# Antibody Fv variants against 8-oxo-dGTP diphosphatase

Target, 8-oxo-dGTP diphosphatase from Planctomycetota: MSSVTRIAIAVVERDGRYLVGLRTKQQTLAGKAEFPGGKVEANETFEAAAIRECLEETGLEIEIVSHLDSVEWDYDHGRIALEFILCRVGSQQEPRPPFRWVAGNELPNLDWPDANQTVIQKL

Starting Fv (heavy chain H:, light chain L:, each numbered sequentially): VH: QVQLVQSGAEVKKPGSSVKVSCKASGYTSGVIWISWVRQAPGQGLEYLGYIILKTGLTNYNDKFKGRVTITADKSTSTAYMELSSLRSEDTAVYYCARARRDKTQFEIDVWGQGTMVTVSS VL: DVVMTQSPLSLPVTLGQPASISCRSSQGLLDDFGDYSLYWFQQRPGQSPRRLIYKASNRASGVPDRFSGSGSGTDFTLKISRVEAEDVGVYYCMQSIQDPPTFGQGTKLEIK

Computed backbone of the complex, before any changes:
Amino acid sequence: MSSVTRIAIAVVERDGRYLVGLRTKQQTLAGKAEFPGGKVEANETFEAAAIRECLEETGLEIEIVSHLDSVEWDYDHGRIALEFILCRVGSQQEPRPPFRWVAGNELPNLDWPDANQTVIQKL
Amino acid sequence: QVQLVQSGAEVKKPGSSVKVSCKASGYTSGVIWISWVRQAPGQGLEYLGYIILKTGLTNYNDKFKGRVTITADKSTSTAYMELSSLRSEDTAVYYCARARRDKTQFEIDVWGQGTMVTVSS
Amino acid sequence: DVVMTQSPLSLPVTLGQPASISCRSSQGLLDDFGDYSLYWFQQRPGQSPRRLIYKASNRASGVPDRFSGSGSGTDFTLKISRVEAEDVGVYYCMQSIQDPPTFGQGTKLEIK
């Protein structure tokens, strides 16, 4: 028996830079880079979830630009469907730590989970 | 610091309803989730559901389907839990608690002081 | 629903001695990101619960280092290395691998 967990990932761009955080040592994959995001709740769209998660995690209000990529991974307990959504900030605000603005050409130098590899190459 | 302050104790008759409030303050995120958990006297903890204050989005434990309604007033940062068709076994302390979804996991961290609801004739 | 079973349900402990509380789930708690969906809460007499441990092994802010969590699969443990008088209360585990989150029955820790 498998289930699909839908996850929205906000790829937030400002002036050639992207909103990126480092996973804390209390999380699996500590030290790896991540974008804001999380589970799409029942009766919620991917777009709404991306906006909600970004605000919750980083404090930034964002606007949806376009769909970037979809990635699916199977685990023993189920399946994850990730949706990467290109976003921009509506105003100039600074994110809460650990999120920071990282230049697009520096993104490949960060240590990313495998699920992010394809989208990083597109940026 | 996030604080959750609940309305006072209630004594209710069987068949009636109770509505408990939970006012949130001190949060810096633009998003706060309020969940509800109850504890019957001498018993463990039982999850009822949640609401996301900003959006009004709710989710319920199916065990309470049709009897629990969770609402919010965004202007006052207050969530409400209403339990209808009360029975004596609904006698419990009702807690609100701040929740969030950390990627996929549902987390509960800050709890209100609790509201005792006694159902007796 | 995922069933959470705690043992022992009652735990008398001599002050200054270690304590260990077991929690077992009816299914594995490893999530899709490699984290265990297991949490521990403490409820002191007359108080609301407070979070002690998240994701099986991480202490919440302000929790003394005498508390530790461990485990994998379906079997998890909360340990107190040296019990203090303020540790009296009921301890609950919670899973969040599936909605609804569910709690163990509780373990009442007492100083004997």

All structures and effects described here are computed predictions, and none has been checked by experiment.

1. Arginine in place of H:Lys103, in CDR-H3, leaves predicted affinity about the same, so the starting design remains the current lead. Both residues form a salt bridge with target Glu34 and hydrogen-bond to the backbone of Gly37 and Lys39. Arginine adds packing against target Glu34 and a bond to the Phe35 backbone, but nears the like-charged Arg23, while H:Asp102 nears target Glu57. Repulsion may cancel the gains.

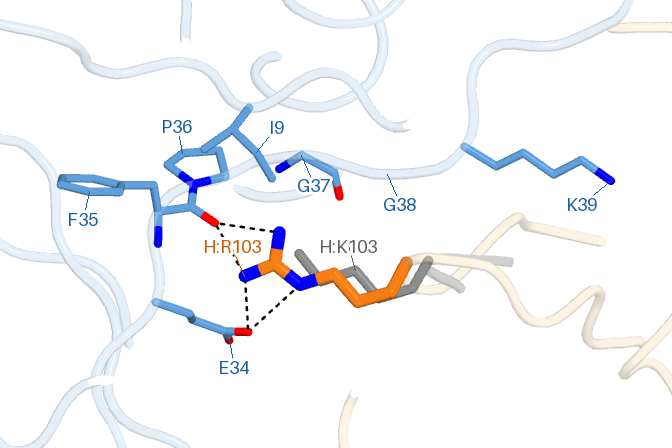
Arginine (orange) in place of H:Lys103 (gray), with target residues including Glu34, Gly37 and Lys39 in blue. Each close-up shows one of several predicted models, with close polar atoms joined by dashes; the text follows the consensus of the predictions, so the two can differ.

2. With asparagine in place of L:Asp99, in CDR-L3, the variant ranks far lower and is dropped. The aspartate only grazes target Lys39, yet the variant has no reliable predicted binding pose. Lost attraction to that lysine may contribute, though so slight a contact hardly explains the size of the effect.

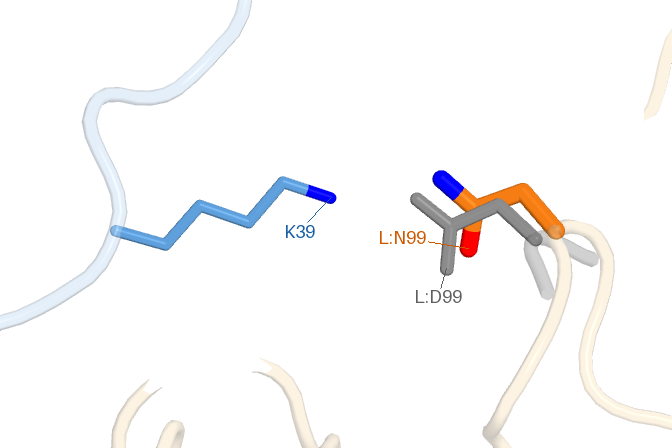
Asparagine in place of L:Asp99, overlaid on the earlier pose, with target Lys39.

3. Tyrosine in place of H:Thr55, in CDR-H2, increases predicted affinity and gives a new lead. Threonine has no stable contact, whereas the ring lies against Arg52 in a target helix, probably covering surface that the shorter side chain cannot reach. Elsewhere, L:Gln27 gains a hydrogen bond to target His77.

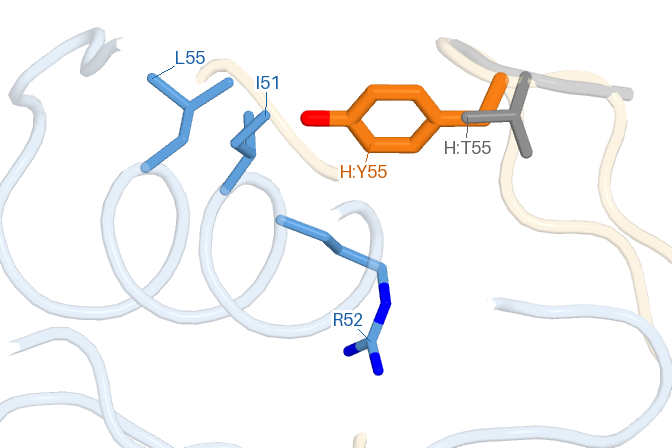
Tyrosine in place of H:Thr55, with target Ile51, Arg52 and Leu55.

4. Tyrosine in place of H:Lys103 sharply decreases predicted affinity, and lysine stays. The variant cannot be placed on the target with confidence. Lysine and arginine both pair with target Glu34 and rank alike, which suggests that this site needs a flexible, positive side chain rather than a neutral ring.

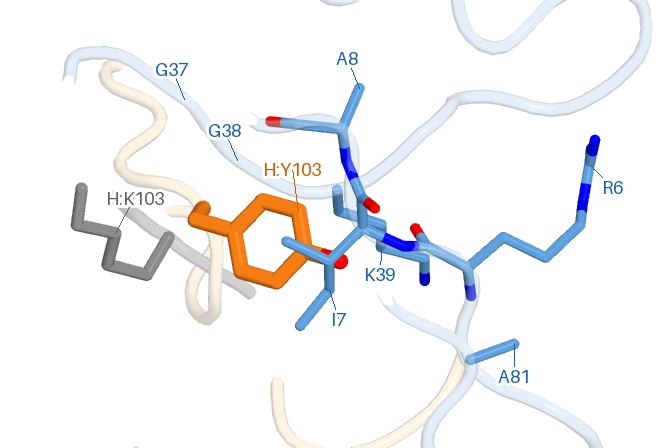
Tyrosine in place of H:Lys103, overlaid on the earlier pose, with target Ile7, Gly37 and Lys39.

5. Arginine in place of H:Val31, in CDR-H1, ranks far below the current lead and is not kept. Valine rests against Leu55 and Glu56 of the target helix, while the arginine variant yields no dependable pose. A long, charged side chain probably does not fit here, despite the nearby glutamate.

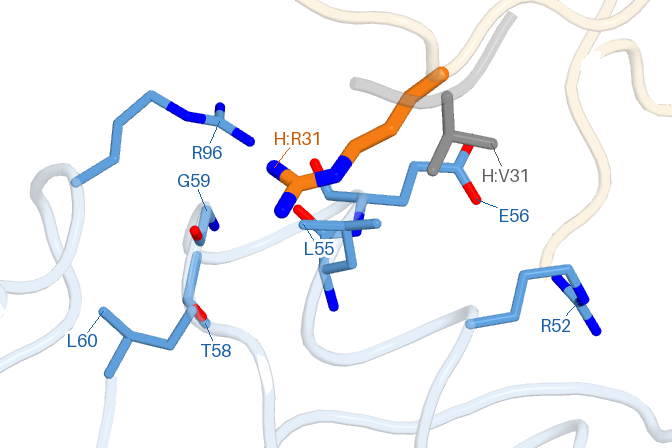
Arginine in place of H:Val31, overlaid on the earlier pose, with target Arg52, Leu55 and Glu56.

6. With proline in place of H:Gly30, in CDR-H1, the variant ranks higher and becomes the current lead. Glycine makes no lasting contact, but proline packs against target Leu55 and may also stiffen the loop. The gain comes despite the loss of a salt bridge between L:Asp35 and target Arg23.

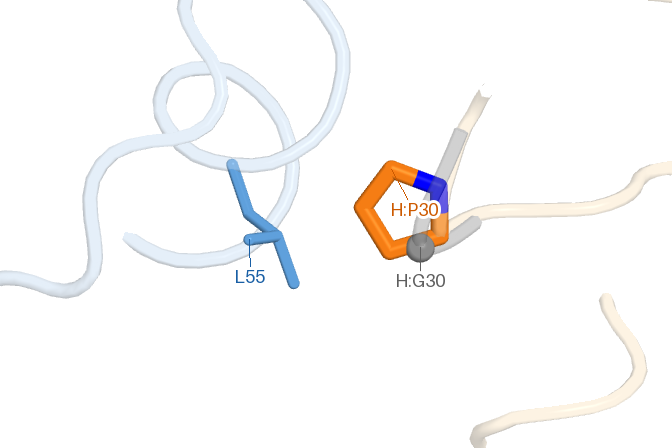
Proline in place of H:Gly30, with target Leu55.

7. Glutamine in place of H:Asp102, in CDR-H3, ranks level with the current lead, which stands. The salt bridge to target Arg23 disappears, and glutamine finds no steady partner. Other shifts may compensate: H:Lys103 pairs with target Glu57 and no longer sits near Arg23, while L:Asp32 trades target Trp73 for Ile80.

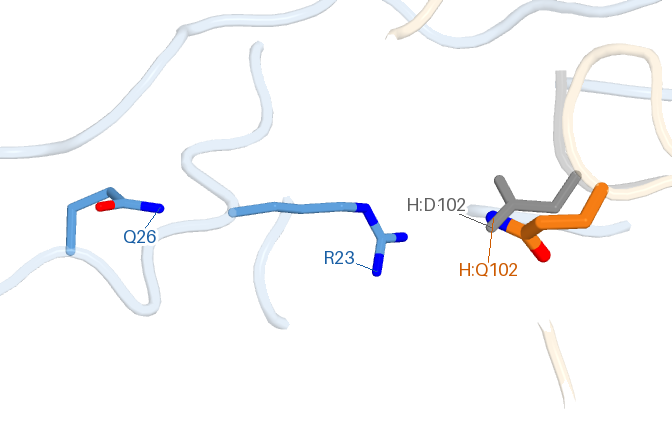
Glutamine in place of H:Asp102, with target Arg23 and Gln26.

8. Asparagine in place of L:Lys55, in CDR-L2, makes little difference to predicted affinity and is not adopted. It removes a positive charge near target Arg23 and only brushes Gln27. That repulsion apparently costs little.

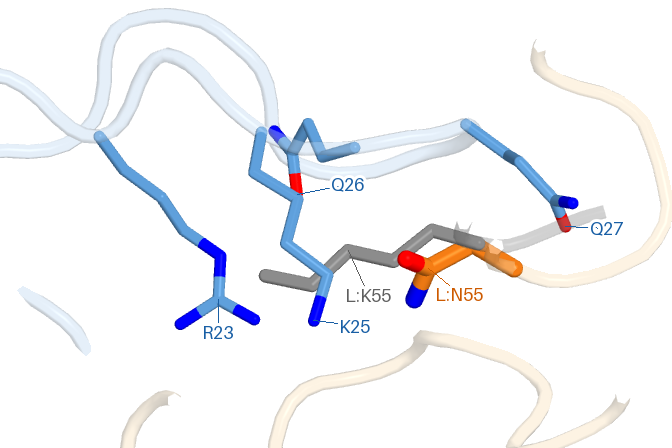
Asparagine in place of L:Lys55, with target Arg23, Gln26 and Gln27.

9. With glutamate in place of H:Thr104, in CDR-H3, predicted affinity decreases greatly, so threonine is retained. Threonine sits against Ile7 on a target strand, and the variant has no trustworthy pose. Pressing a larger, charged group against this nonpolar side chain is probably costly.

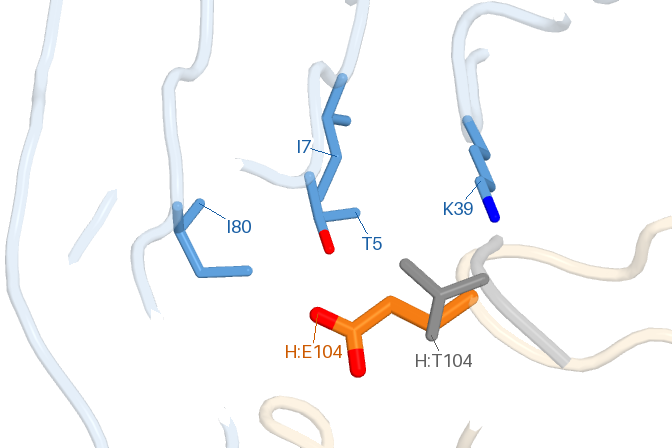
Glutamate in place of H:Thr104, overlaid on the earlier pose, with target Thr5, Ile7, Lys39 and Ile80.

10. Phenylalanine in place of L:Asp32, in CDR-L1, increases predicted affinity and is carried forward. Aspartate hydrogen-bonds to target Trp73 and touches both Trp73 and Tyr75. Phenylalanine gives up the bond but packs against both rings and target Ile80. This largely hydrophobic patch seems to suit an aromatic ring better than a carboxylate.

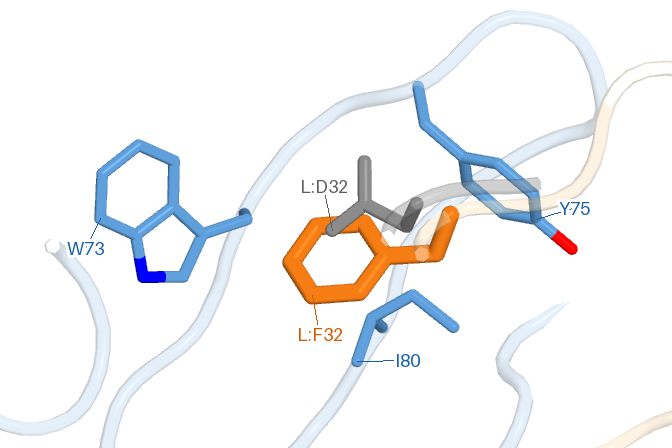
Phenylalanine in place of L:Asp32, with target Trp73, Tyr75 and Ile80.

11. Methionine in place of H:Ser29, in CDR-H1, ranks about the same, and the current lead is unchanged. Either residue only skims target Glu56, so the extra length adds no contact.

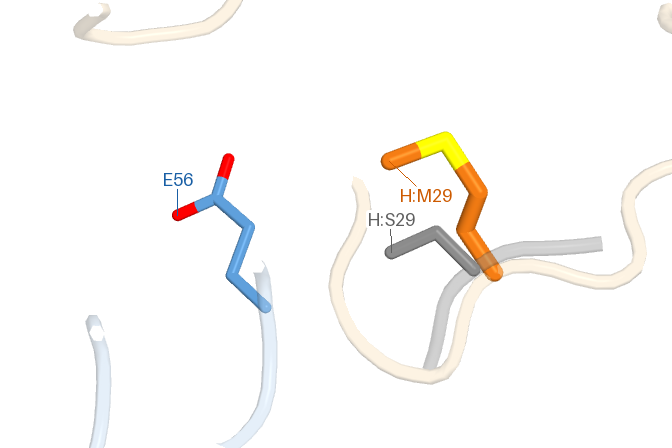
Methionine in place of H:Ser29, with target Glu56.

12. With asparagine in place of the framework residue L:Tyr54, predicted affinity holds steady, and tyrosine stays. The hydrogen bond to target Gln26 is lost, as is the one from L:Asp35 to the backbone of target Thr28. These bonds to a target loop appear to contribute little.

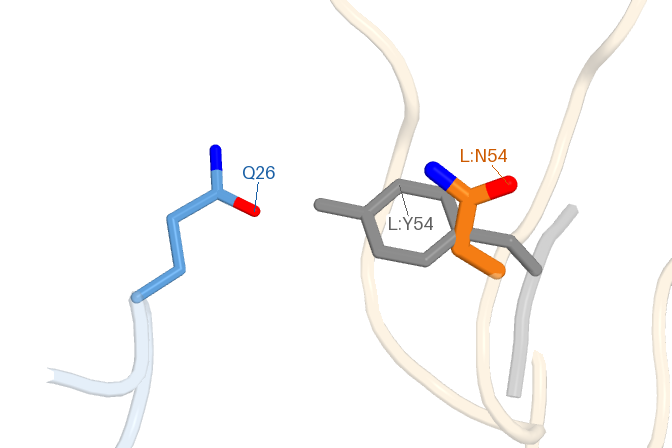
Asparagine in place of L:Tyr54, with target Gln26.

13. Tyrosine in place of H:Trp33, in CDR-H1, ranks alongside the current lead and does not replace it. Tryptophan packs against target Glu41 and Arg52 and hydrogen-bonds to Glu56, whereas tyrosine keeps the Glu41 packing and bonds to Glu41 and Arg52. Elsewhere, the heavy chain gains contacts with target Glu41, Asn43 and Glu57, and the light chain loses some with Tyr75 and His77. The exchanges seem to balance.

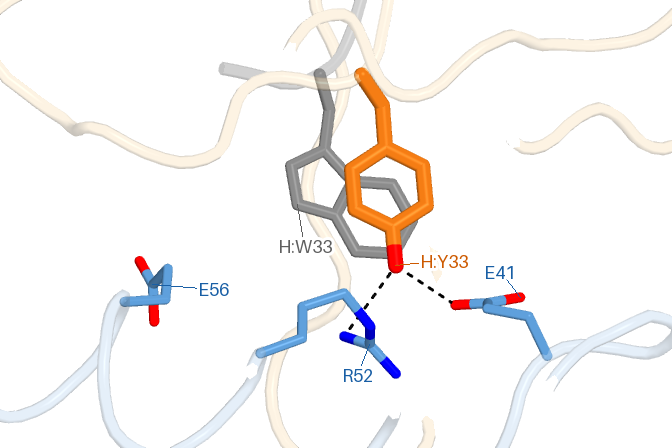
Tyrosine in place of H:Trp33, with target Glu41, Arg52 and Glu56.

14. Asparagine in place of L:Asp35, in CDR-L1, leaves predicted affinity essentially unchanged and is not kept. Aspartate's hydrogen bonds to the side chain and backbone of target Thr28 vanish, along with one from the L:Gly34 backbone. Water may satisfy these polar groups about equally well.

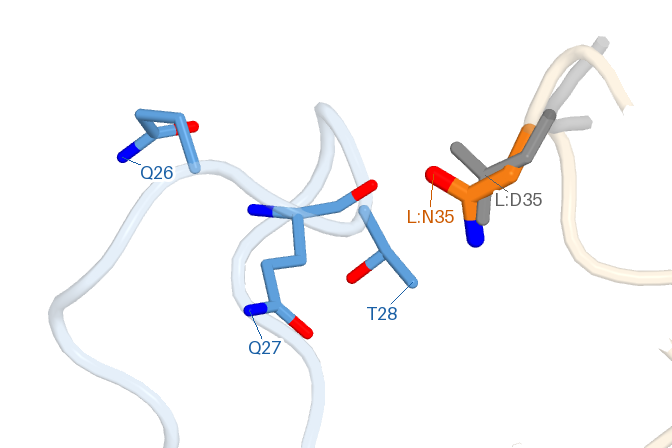
Asparagine in place of L:Asp35, with target Gln26, Gln27 and Thr28.

15. Tryptophan in place of L:Tyr54 has no clear effect on the ranking, so the current lead stands. Packing against target Gln26 replaces the hydrogen bond to it, with no evident benefit from the larger ring.

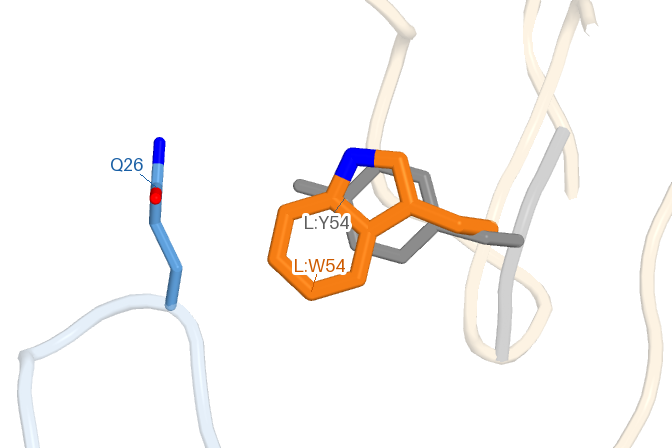
Tryptophan in place of L:Tyr54, with target Gln26.

16. With isoleucine in place of H:Val31, predicted affinity is similar, and valine remains. Both lie against target Leu55 and Glu56. The L:Phe33 backbone gains a hydrogen bond to target Arg23, while L:Asp35 loses its bond to the target's Thr28 backbone. The site seems to accept a slightly larger nonpolar residue, though not arginine.

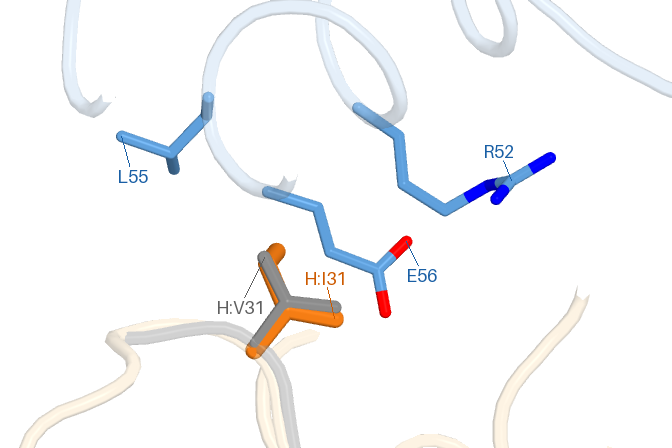
Isoleucine in place of H:Val31, with target Arg52, Leu55 and Glu56.

17. Serine in place of L:Tyr54 ranks on a par with the current lead and is not adopted. It loses the hydrogen bond to target Gln26 and makes no stable contact. Tyrosine, asparagine, tryptophan and serine all rank alike, so this position probably matters little.

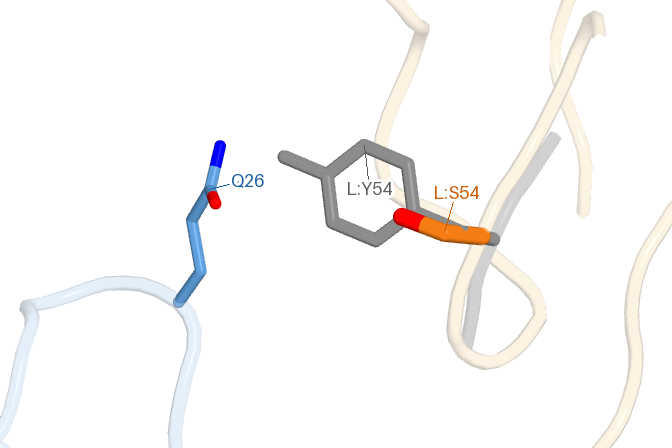
Serine in place of L:Tyr54, with target Gln26.

The best design overall carries tyrosine in place of H:Thr55, proline in place of H:Gly30 and phenylalanine in place of L:Asp32. It ranks far higher than the start, and its interface is predicted with confidence.

Final Fv: VH: QVQLVQSGAEVKKPGSSVKVSCKASGYTSPVIWISWVRQAPGQGLEYLGYIILKYGLTNYNDKFKGRVTITADKSTSTAYMELSSLRSEDTAVYYCARARRDKTQFEIDVWGQGTMVTVSS VL: DVVMTQSPLSLPVTLGQPASISCRSSQGLLDFFGDYSLYWFQQRPGQSPRRLIYKASNRASGVPDRFSGSGSGTDFTLKISRVEAEDVGVYYCMQSIQDPPTFGQGTKLEIK

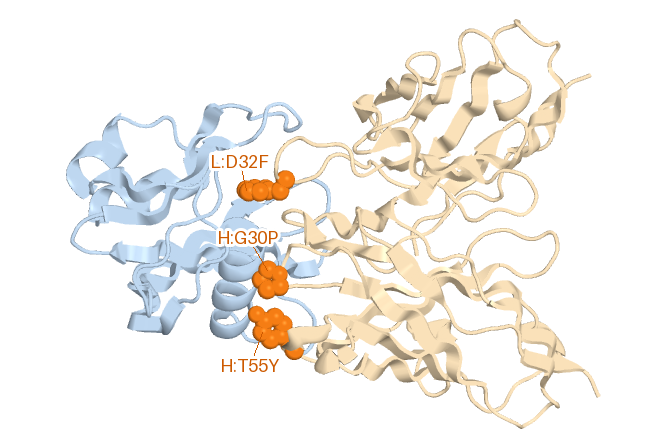
The final complex, with the target in pale blue, the binder in pale orange and side chains that differ from the start as orange spheres.

Against this target, the predictions favor added packing on two surfaces. The target helix bearing Arg52, Leu55 and Glu56 is best met by H:Pro30, the ring of H:Tyr55, valine or isoleucine at H:31, and tryptophan or tyrosine at H:33. The target patch of Trp73, Tyr75 and Ile80 favors an aromatic residue at L:32.

The predictions also favor keeping lysine or arginine at H:103 for target Glu34, the small, uncharged H:Thr104 against target Ile7, and the acidic L:Asp99, which forms a salt bridge with target Lys39 in the final model. H:Tyr50 and H:Arg101 engage target Glu41, but no variant tests their importance. The polar contacts with target Arg23, Gln26 and Thr28 can each be given up at little predicted cost. The mutations to avoid are those that remove the charge at H:103 or L:99, or put a longer, charged side chain at H:31 or H:104.